# An antibody Fv against a bacterial carrier domain

The surface covered by this antibody lay on a carrier domain-containing protein from Gammaproteobacteria. At its centre, a helix ran out into a short loop, presenting acidic side chains and exposed backbone. Helical stretches from both ends of the target sequence flanked this patch.

Target sequence: MRDPLLNDIENTIADTIEAFTQYRPTEDDFNKPLKNFGLTSVQGMLLIGKLEDIYSIDVDHDSLAGNQTLSAFAYRFYELARG

Starting design: VH: EVKLVESEGGLVQPGSSMKFSCTASGFTFSDHAMAWVRQVPGKGLEWVANIRGSGSSTDYLDSLKSRFIISRDNAKNILYLQMSSLKSEDTATYYCARGAAKNSIAYWGQGTTLTVSS VL: DIVMTQSQKFMSTSVGDRVSVTCKASQNINSYLAWYQQKPGQSPKALIYSASSRFSGVPDRFTGSGSGTDFTLTINNVQSEDLAYFCQQGYSTPYTFGGGTKLEIK

Residues are numbered sequentially along each chain, not by an antibody numbering scheme. However plausible they look, the structures and binding effects described here were computed, not measured.

In the starting model, heavy D31, A33 and K102 made backbone-to-backbone hydrogen bonds with target D58, S56 and I54, respectively. Heavy R52 formed salt bridges with target E52, D53 and D58, and heavy S54 hydrogen-bonded to that same D58. In CDR-H3, the backbone of heavy A100 bonded to target S56, heavy A101 rested against target Y55, and heavy K102 paired with target D8. The light chain contributed Y49, which lay against target L5.

A script chose the replacements, and each variant was compared with the incumbent, the best design up to that point.

## 1. Light Y49N

The framework replacement light Y49N left predicted affinity about the same. The tyrosine had rested on target L5, whereas the shorter asparagine found no lasting partner. Heavy K102 meanwhile gained packing against target I54. Either the ring contributed little or the new contact offset its loss. The starting design remained the incumbent.

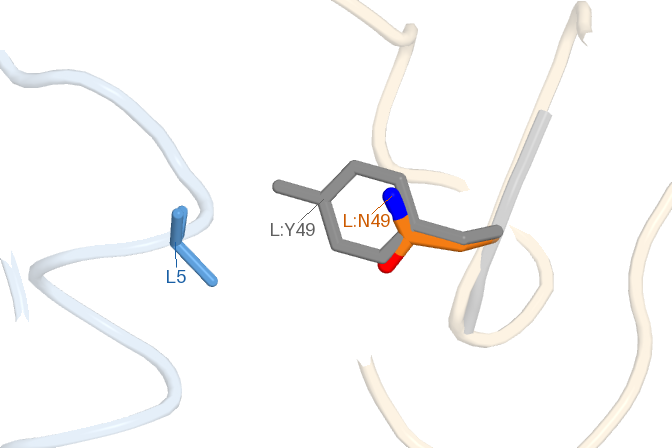
Light Y49N beside target L5, with the old side chain in gray, the new one in orange and the target in blue. In every panel, a dashed line is a polar contact in that particular model; the text counts only contacts that most of the models share.

## 2. Heavy D31Y

Heavy D31Y, in CDR-H1, was level with the incumbent by the score and was not kept. Like the aspartate, the tyrosine bonded to the backbone of target D58 and leaned on target L80. A bond between backbones can often survive such a change of side chain.

Elsewhere, heavy R52 gained packing on target D58, and the heavy G53 backbone bonded to it. Heavy K102 lost its salt bridge to target D8, and light Y49 traded packing on target L5 for a hydrogen bond to its backbone.

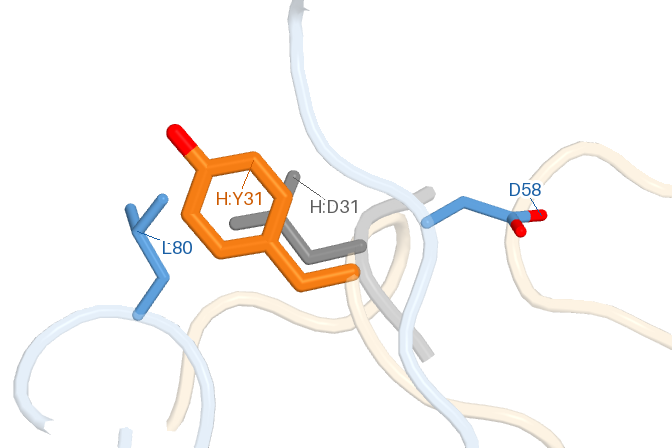
Heavy D31Y with target D58 and L80.

## 3. Heavy D31Y, A33Q and G99V

With heavy D31Y and A33Q in CDR-H1 and heavy G99V in CDR-H3, the modelled interface improved. Heavy Y31 preserved the aspartate's contacts. Heavy Q33 kept the alanine's backbone bond and packing with target S56 and added a side-chain hydrogen bond to it. Heavy V99 settled against the same serine, which the glycine had only grazed. Nearby, the heavy G53 backbone gained a bond to target D58, while heavy R52 lost its salt bridge to target E52.

A small polar residue like serine is well served by a hydrogen-bond partner and close packing, so better enclosure of target S56 was a likely explanation. Heavy D31Y alone had been neutral, but neither of the other replacements was isolated, and the credit belonged to the combination. All three were carried forward in the new incumbent.

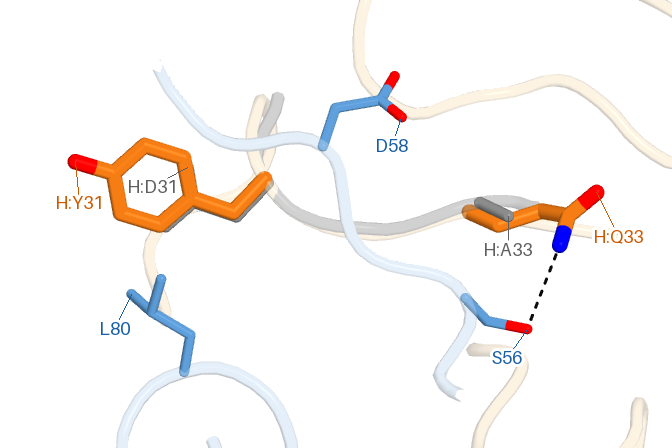
Heavy D31Y and A33Q with target S56, D58 and L80.

## 4. Heavy R52N

Predicted affinity fell sharply with heavy R52N in CDR-H2. The arginine had formed salt bridges with target D53 and D58 and lain against the latter. With asparagine, the antibody could not be placed reliably, so there were no new contacts to interpret. A short, neutral amide presumably lacked the reach and charge suited to this acidic patch. The arginine stayed.

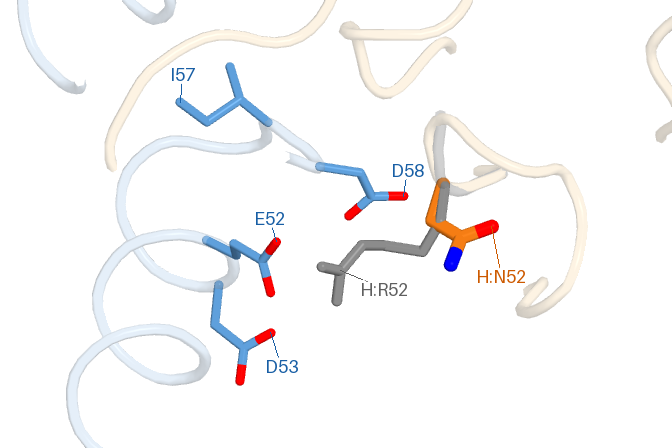
Heavy R52N, superposed on the incumbent's pose, with target E52, D53, I57 and D58.

## 5. Light S53Q

In CDR-L2, light S53Q was expected neither to help nor to hurt. The serine had only brushed target P4, and the longer glutamine reached far enough to pack against it. Extra contact at this edge of the site apparently counted for little, and the replacement was dropped.

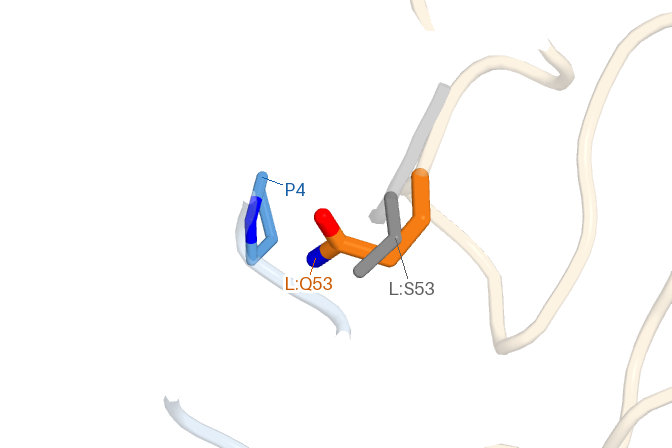
Light S53Q with target P4.

## 6. Heavy G53A

Heavy G53A, in CDR-H2, was inferior by the score. The glycine's backbone hydrogen bond to target D58 gave way to simple packing by the alanine, and neighbouring heavy S54 lost both its backbone and side-chain bonds to that aspartate. Heavy H32 gained contact with target I57, without making up the difference. Even a methyl group seemed enough to disturb the way this loop held the carboxylate, so the incumbent kept its glycine.

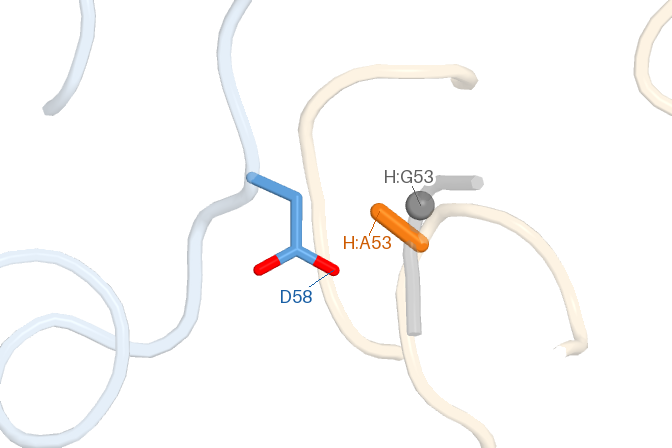
Heavy G53A with target D58.

## 7. Heavy A100G

The modelled interface held steady with heavy A100G in CDR-H3. Glycine retained the backbone hydrogen bond to target S56, and heavy H32 picked up packing against target A81. This position appeared to work through its main chain, with little need for the methyl group. The incumbent was unchanged.

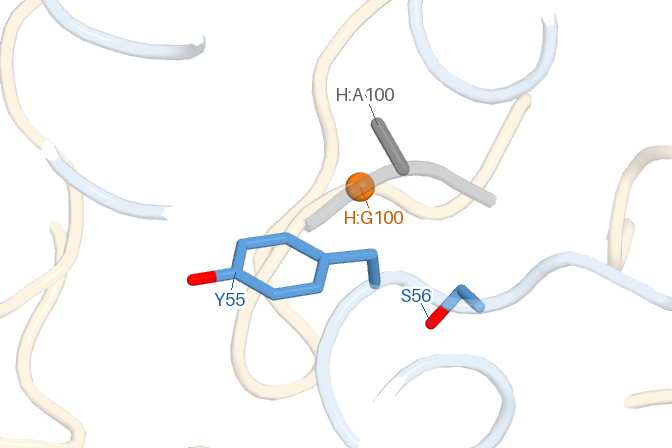
Heavy A100G with target Y55 and S56.

## 8. Heavy R98K

Heavy R98K, at the base of CDR-H3, made no appreciable difference to predicted affinity. The arginine had skimmed target A81, R82 and G83, while the lysine made no persistent contact. Keeping a long, positive side chain may have been sufficient here. The lysine was not adopted.

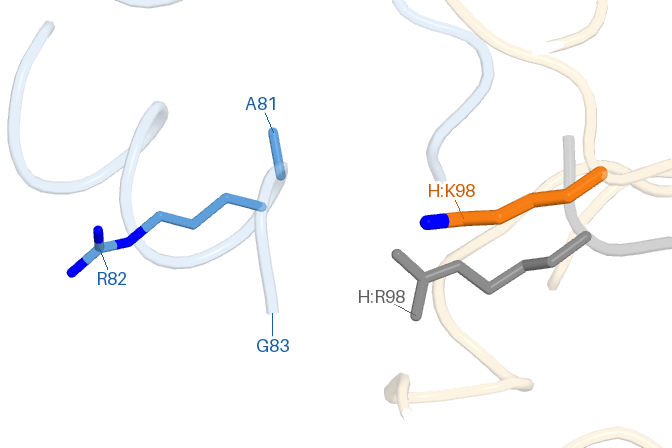
Heavy R98K with target A81, R82 and G83.

## 9. Heavy A100G, light Y49S and S53G

When heavy A100G was combined with light Y49S and S53G, the modelled interface deteriorated greatly. The antibody shifted on the target, and none of the new residues held a stable contact. Gone were the heavy A100 backbone bond to target S56, the light Y49 packing on target L5 and the glancing contact of light S53 with target P4.

Each position had tolerated a single change, although the light-chain replacements had been different ones. Trimming all three together may have removed too much support for the pose. The incumbent stood.

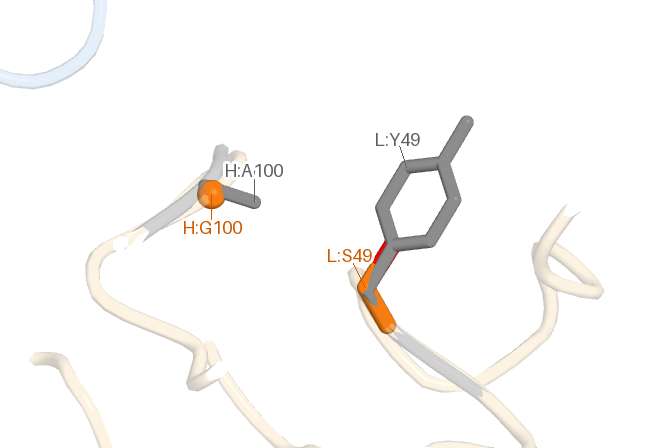
Heavy A100G and light Y49S, with the old binder laid onto the new pose and no target residue near enough to draw.

## 10. Heavy R52E and S54A, light S53N

The variant carrying heavy R52E, heavy S54A and light S53N was far inferior by the score and was discarded. It gave no trustworthy pose. In the incumbent's arrangement, glutamate would put a negative charge where arginine had paired with target D53 and D58, and alanine would remove the hydroxyl that bonded to target D58. Light S53 had scarcely reached target P4. Charge reversal was the leading suspect, given heavy R52N, but it was not tested alone.

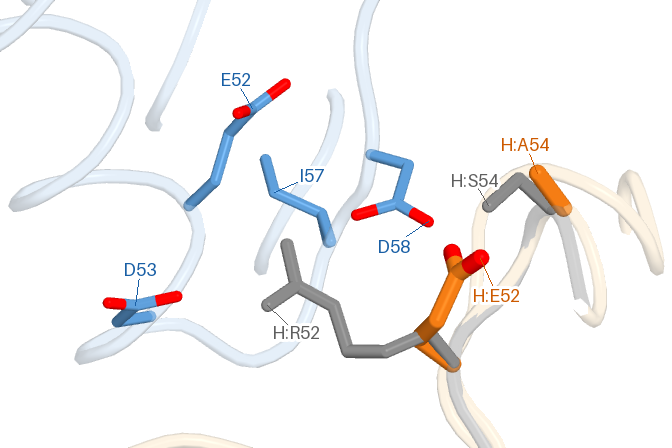
Heavy R52E and S54A, superposed on the incumbent's pose, with target E52, D53, I57 and D58.

## 11. Heavy K102Y

With heavy K102Y in CDR-H3, predicted affinity rose. In the incumbent, the lysine's only steady contact was its backbone bond to target I54, its original salt bridge no longer being evident. Tyrosine preserved that bond, hydrogen-bonded to target D8, and packed against both target D8 and I54.

The gain plausibly came from the two-part chemistry of tyrosine, with a ring to cover the isoleucine and a hydroxyl to meet the carboxylate. This variant became the incumbent, adding heavy Y102 to heavy Y31, Q33 and V99.

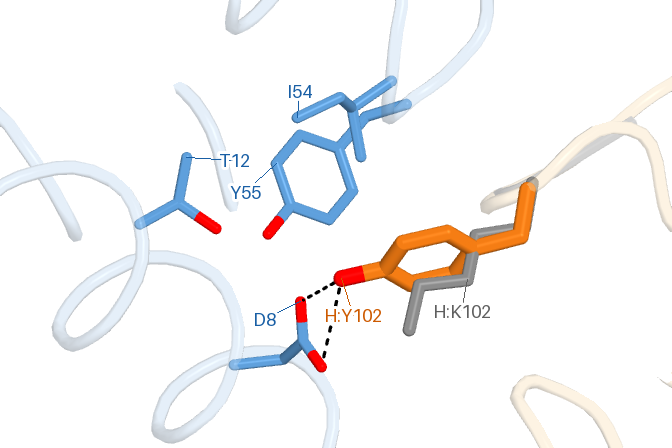
Heavy K102Y with target D8, T12, I54 and Y55.

## 12. Heavy G53D, S54G and Y102R

Together, heavy G53D, S54G and Y102R were expected to hurt badly and were not retained. No dependable pose emerged, leaving only the old contacts as a guide. Heavy G53 and S54 had both bonded to target D58, and their replacements would bring a like charge toward it while deleting a hydroxyl. Arginine might in principle pair with target D8, but it sacrificed the ring that had covered target I54.

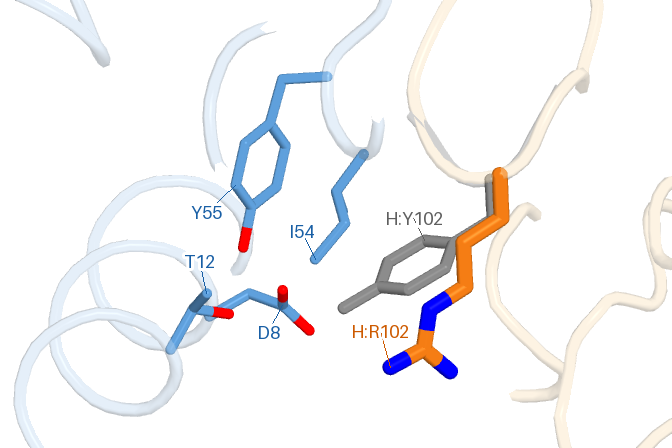
Heavy Y102R, superposed on the incumbent's pose, with target D8, T12, I54 and Y55.

## 13. Heavy H32N and G53Q, light Y49P

Heavy H32N, heavy G53Q and light Y49P brought a steep fall in predicted affinity. The antibody's placement became uncertain. In CDR-H1, heavy H32 had sat loosely among target S56, I57, L80, A81 and G83. Glutamine added bulk at heavy 53, where even alanine had disturbed the bonds to target D58. Light Y49 bonded to the backbone of target L5 in this incumbent, and proline would remove that bond and might distort the framework strand. These effects could not be separated, and nothing was carried forward.

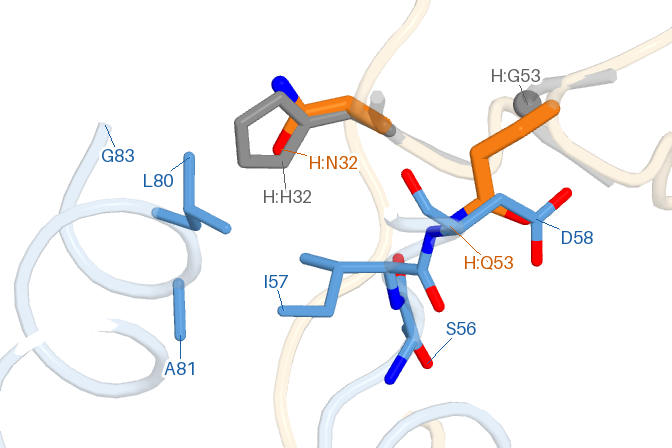
Heavy H32N and G53Q, superposed on the incumbent's pose, with target S56, I57, D58, L80, A81 and G83.

## 14. Heavy R98I

After heavy R98I, the modelled interface deteriorated. By now the arginine hydrogen-bonded to the backbone of target R82, and isoleucine offered no regular contact in return. Lysine had also lacked contact without penalty, though in an earlier incumbent, so the lost bond might not have been the whole explanation. A branched, nonpolar residue may have suited the base of CDR-H3 less well than a flexible, positive one. Arginine was retained.

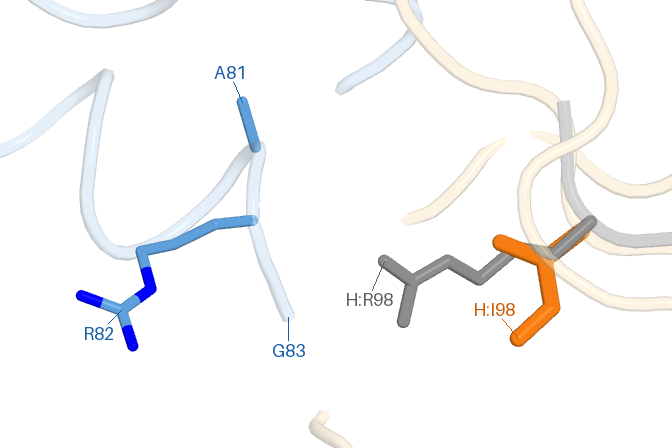
Heavy R98I with target A81, R82 and G83.

## 15. Heavy G53K, light Y49F and S53R

Heavy G53K with light Y49F and S53R proved markedly inferior by the score, leaving the incumbent in place. The model settled on no convincing pose. Lysine might seem a natural partner for target D58, but the glycine had engaged that residue through its backbone, probably with little room to spare. Phenylalanine also removed the hydroxyl available to target L5, and arginine added bulk near target P4, so the lysine could not be blamed alone.

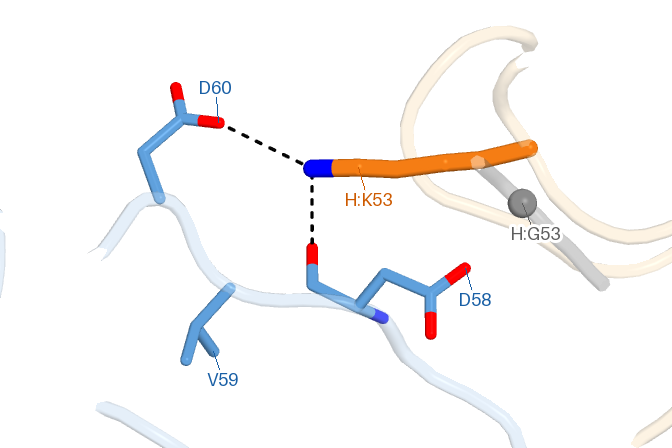
Heavy G53K with target D58, V59 and D60.

## 16. Heavy G53D and S54H, light Y49V

For heavy G53D and S54H with light Y49V, predicted affinity fell a long way. The pose was again unreliable. An acid and a bulky imidazole replaced the small residues that had bonded to target D58, suggesting both repulsion and crowding. Valine could not reproduce the tyrosine's hydrogen bond to target L5. The variant was set aside.

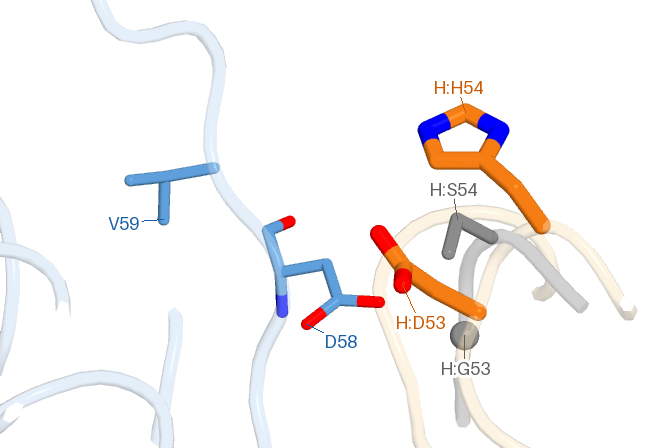
Heavy G53D and S54H, superposed on the incumbent's pose, with target D58 and V59.

## 17. Heavy Y31F, R52K and S54D

The combination of heavy Y31F, R52K and S54D was expected to hurt severely and was not kept. Phenylalanine preserved the contacts with target D58 and L80. Lysine, despite its charge, made neither of the arginine's salt bridges and only grazed target D58. Heavy D54 kept a backbone bond to that residue but put a negative charge beside it in place of the serine's hydrogen bond.

The heavy Q33 side-chain bond to target S56 and the heavy R98 bond to target R82 also disappeared. The contacts pointed to the two CDR-H2 replacements without distinguishing their shares.

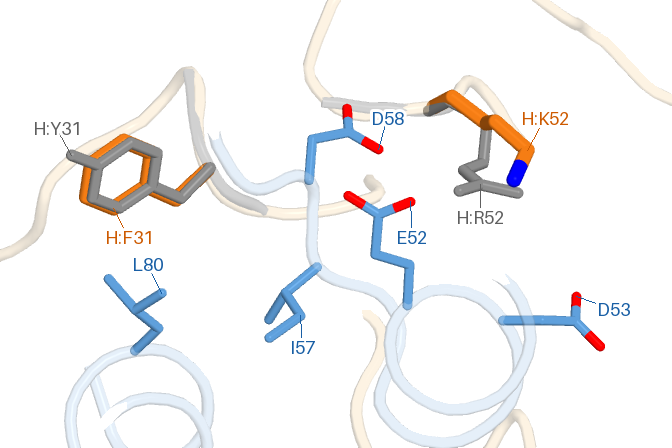
Heavy Y31F and R52K with target E52, D53, I57, D58 and L80.

## The final design and the target's preferences

The best design was variant 11, carrying heavy D31Y, A33Q, G99V and K102Y. It was far superior to the start by the score, and its interface was predicted with confidence.

Final design: VH: EVKLVESEGGLVQPGSSMKFSCTASGFTFSYHQMAWVRQVPGKGLEWVANIRGSGSSTDYLDSLKSRFIISRDNAKNILYLQMSSLKSEDTATYYCARVAAYNSIAYWGQGTTLTVSS VL: DIVMTQSQKFMSTSVGDRVSVTCKASQNINSYLAWYQQKPGQSPKALIYSASSRFSGVPDRFTGSGSGTDFTLTINNVQSEDLAYFCQQGYSTPYTFGGGTKLEIK

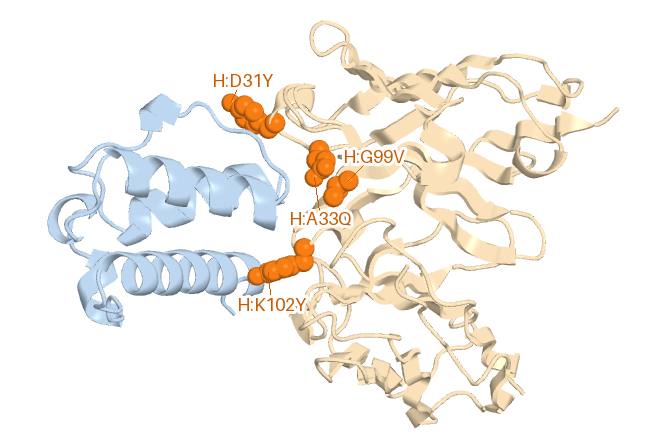
The whole final complex, with the target in pale blue, the binder in pale orange and the side chains that differ from the start as orange spheres.

The predictions favored a heavy chain that gripped target I54 through D58 with backbone hydrogen bonds and reinforced them with side chains. Glutamine at heavy 33 and valine at heavy 99, introduced together with heavy Y31, enclosed target S56. Tyrosine was preferred to lysine at heavy 102, where it spanned target D8 and I54, and a long, positive residue was preferred to isoleucine at heavy 98. Heavy 31 and 100 and light 49 and 53 each tolerated a single replacement.

The most demanding region appeared to lie around target D58, where the predictions favored arginine at heavy 52, glycine at heavy 53 and a small hydrogen-bond donor, serine, at heavy 54. They argued against shortening that arginine, adding a side chain to that glycine, bringing acids into this loop, or trimming several supporting side chains at once.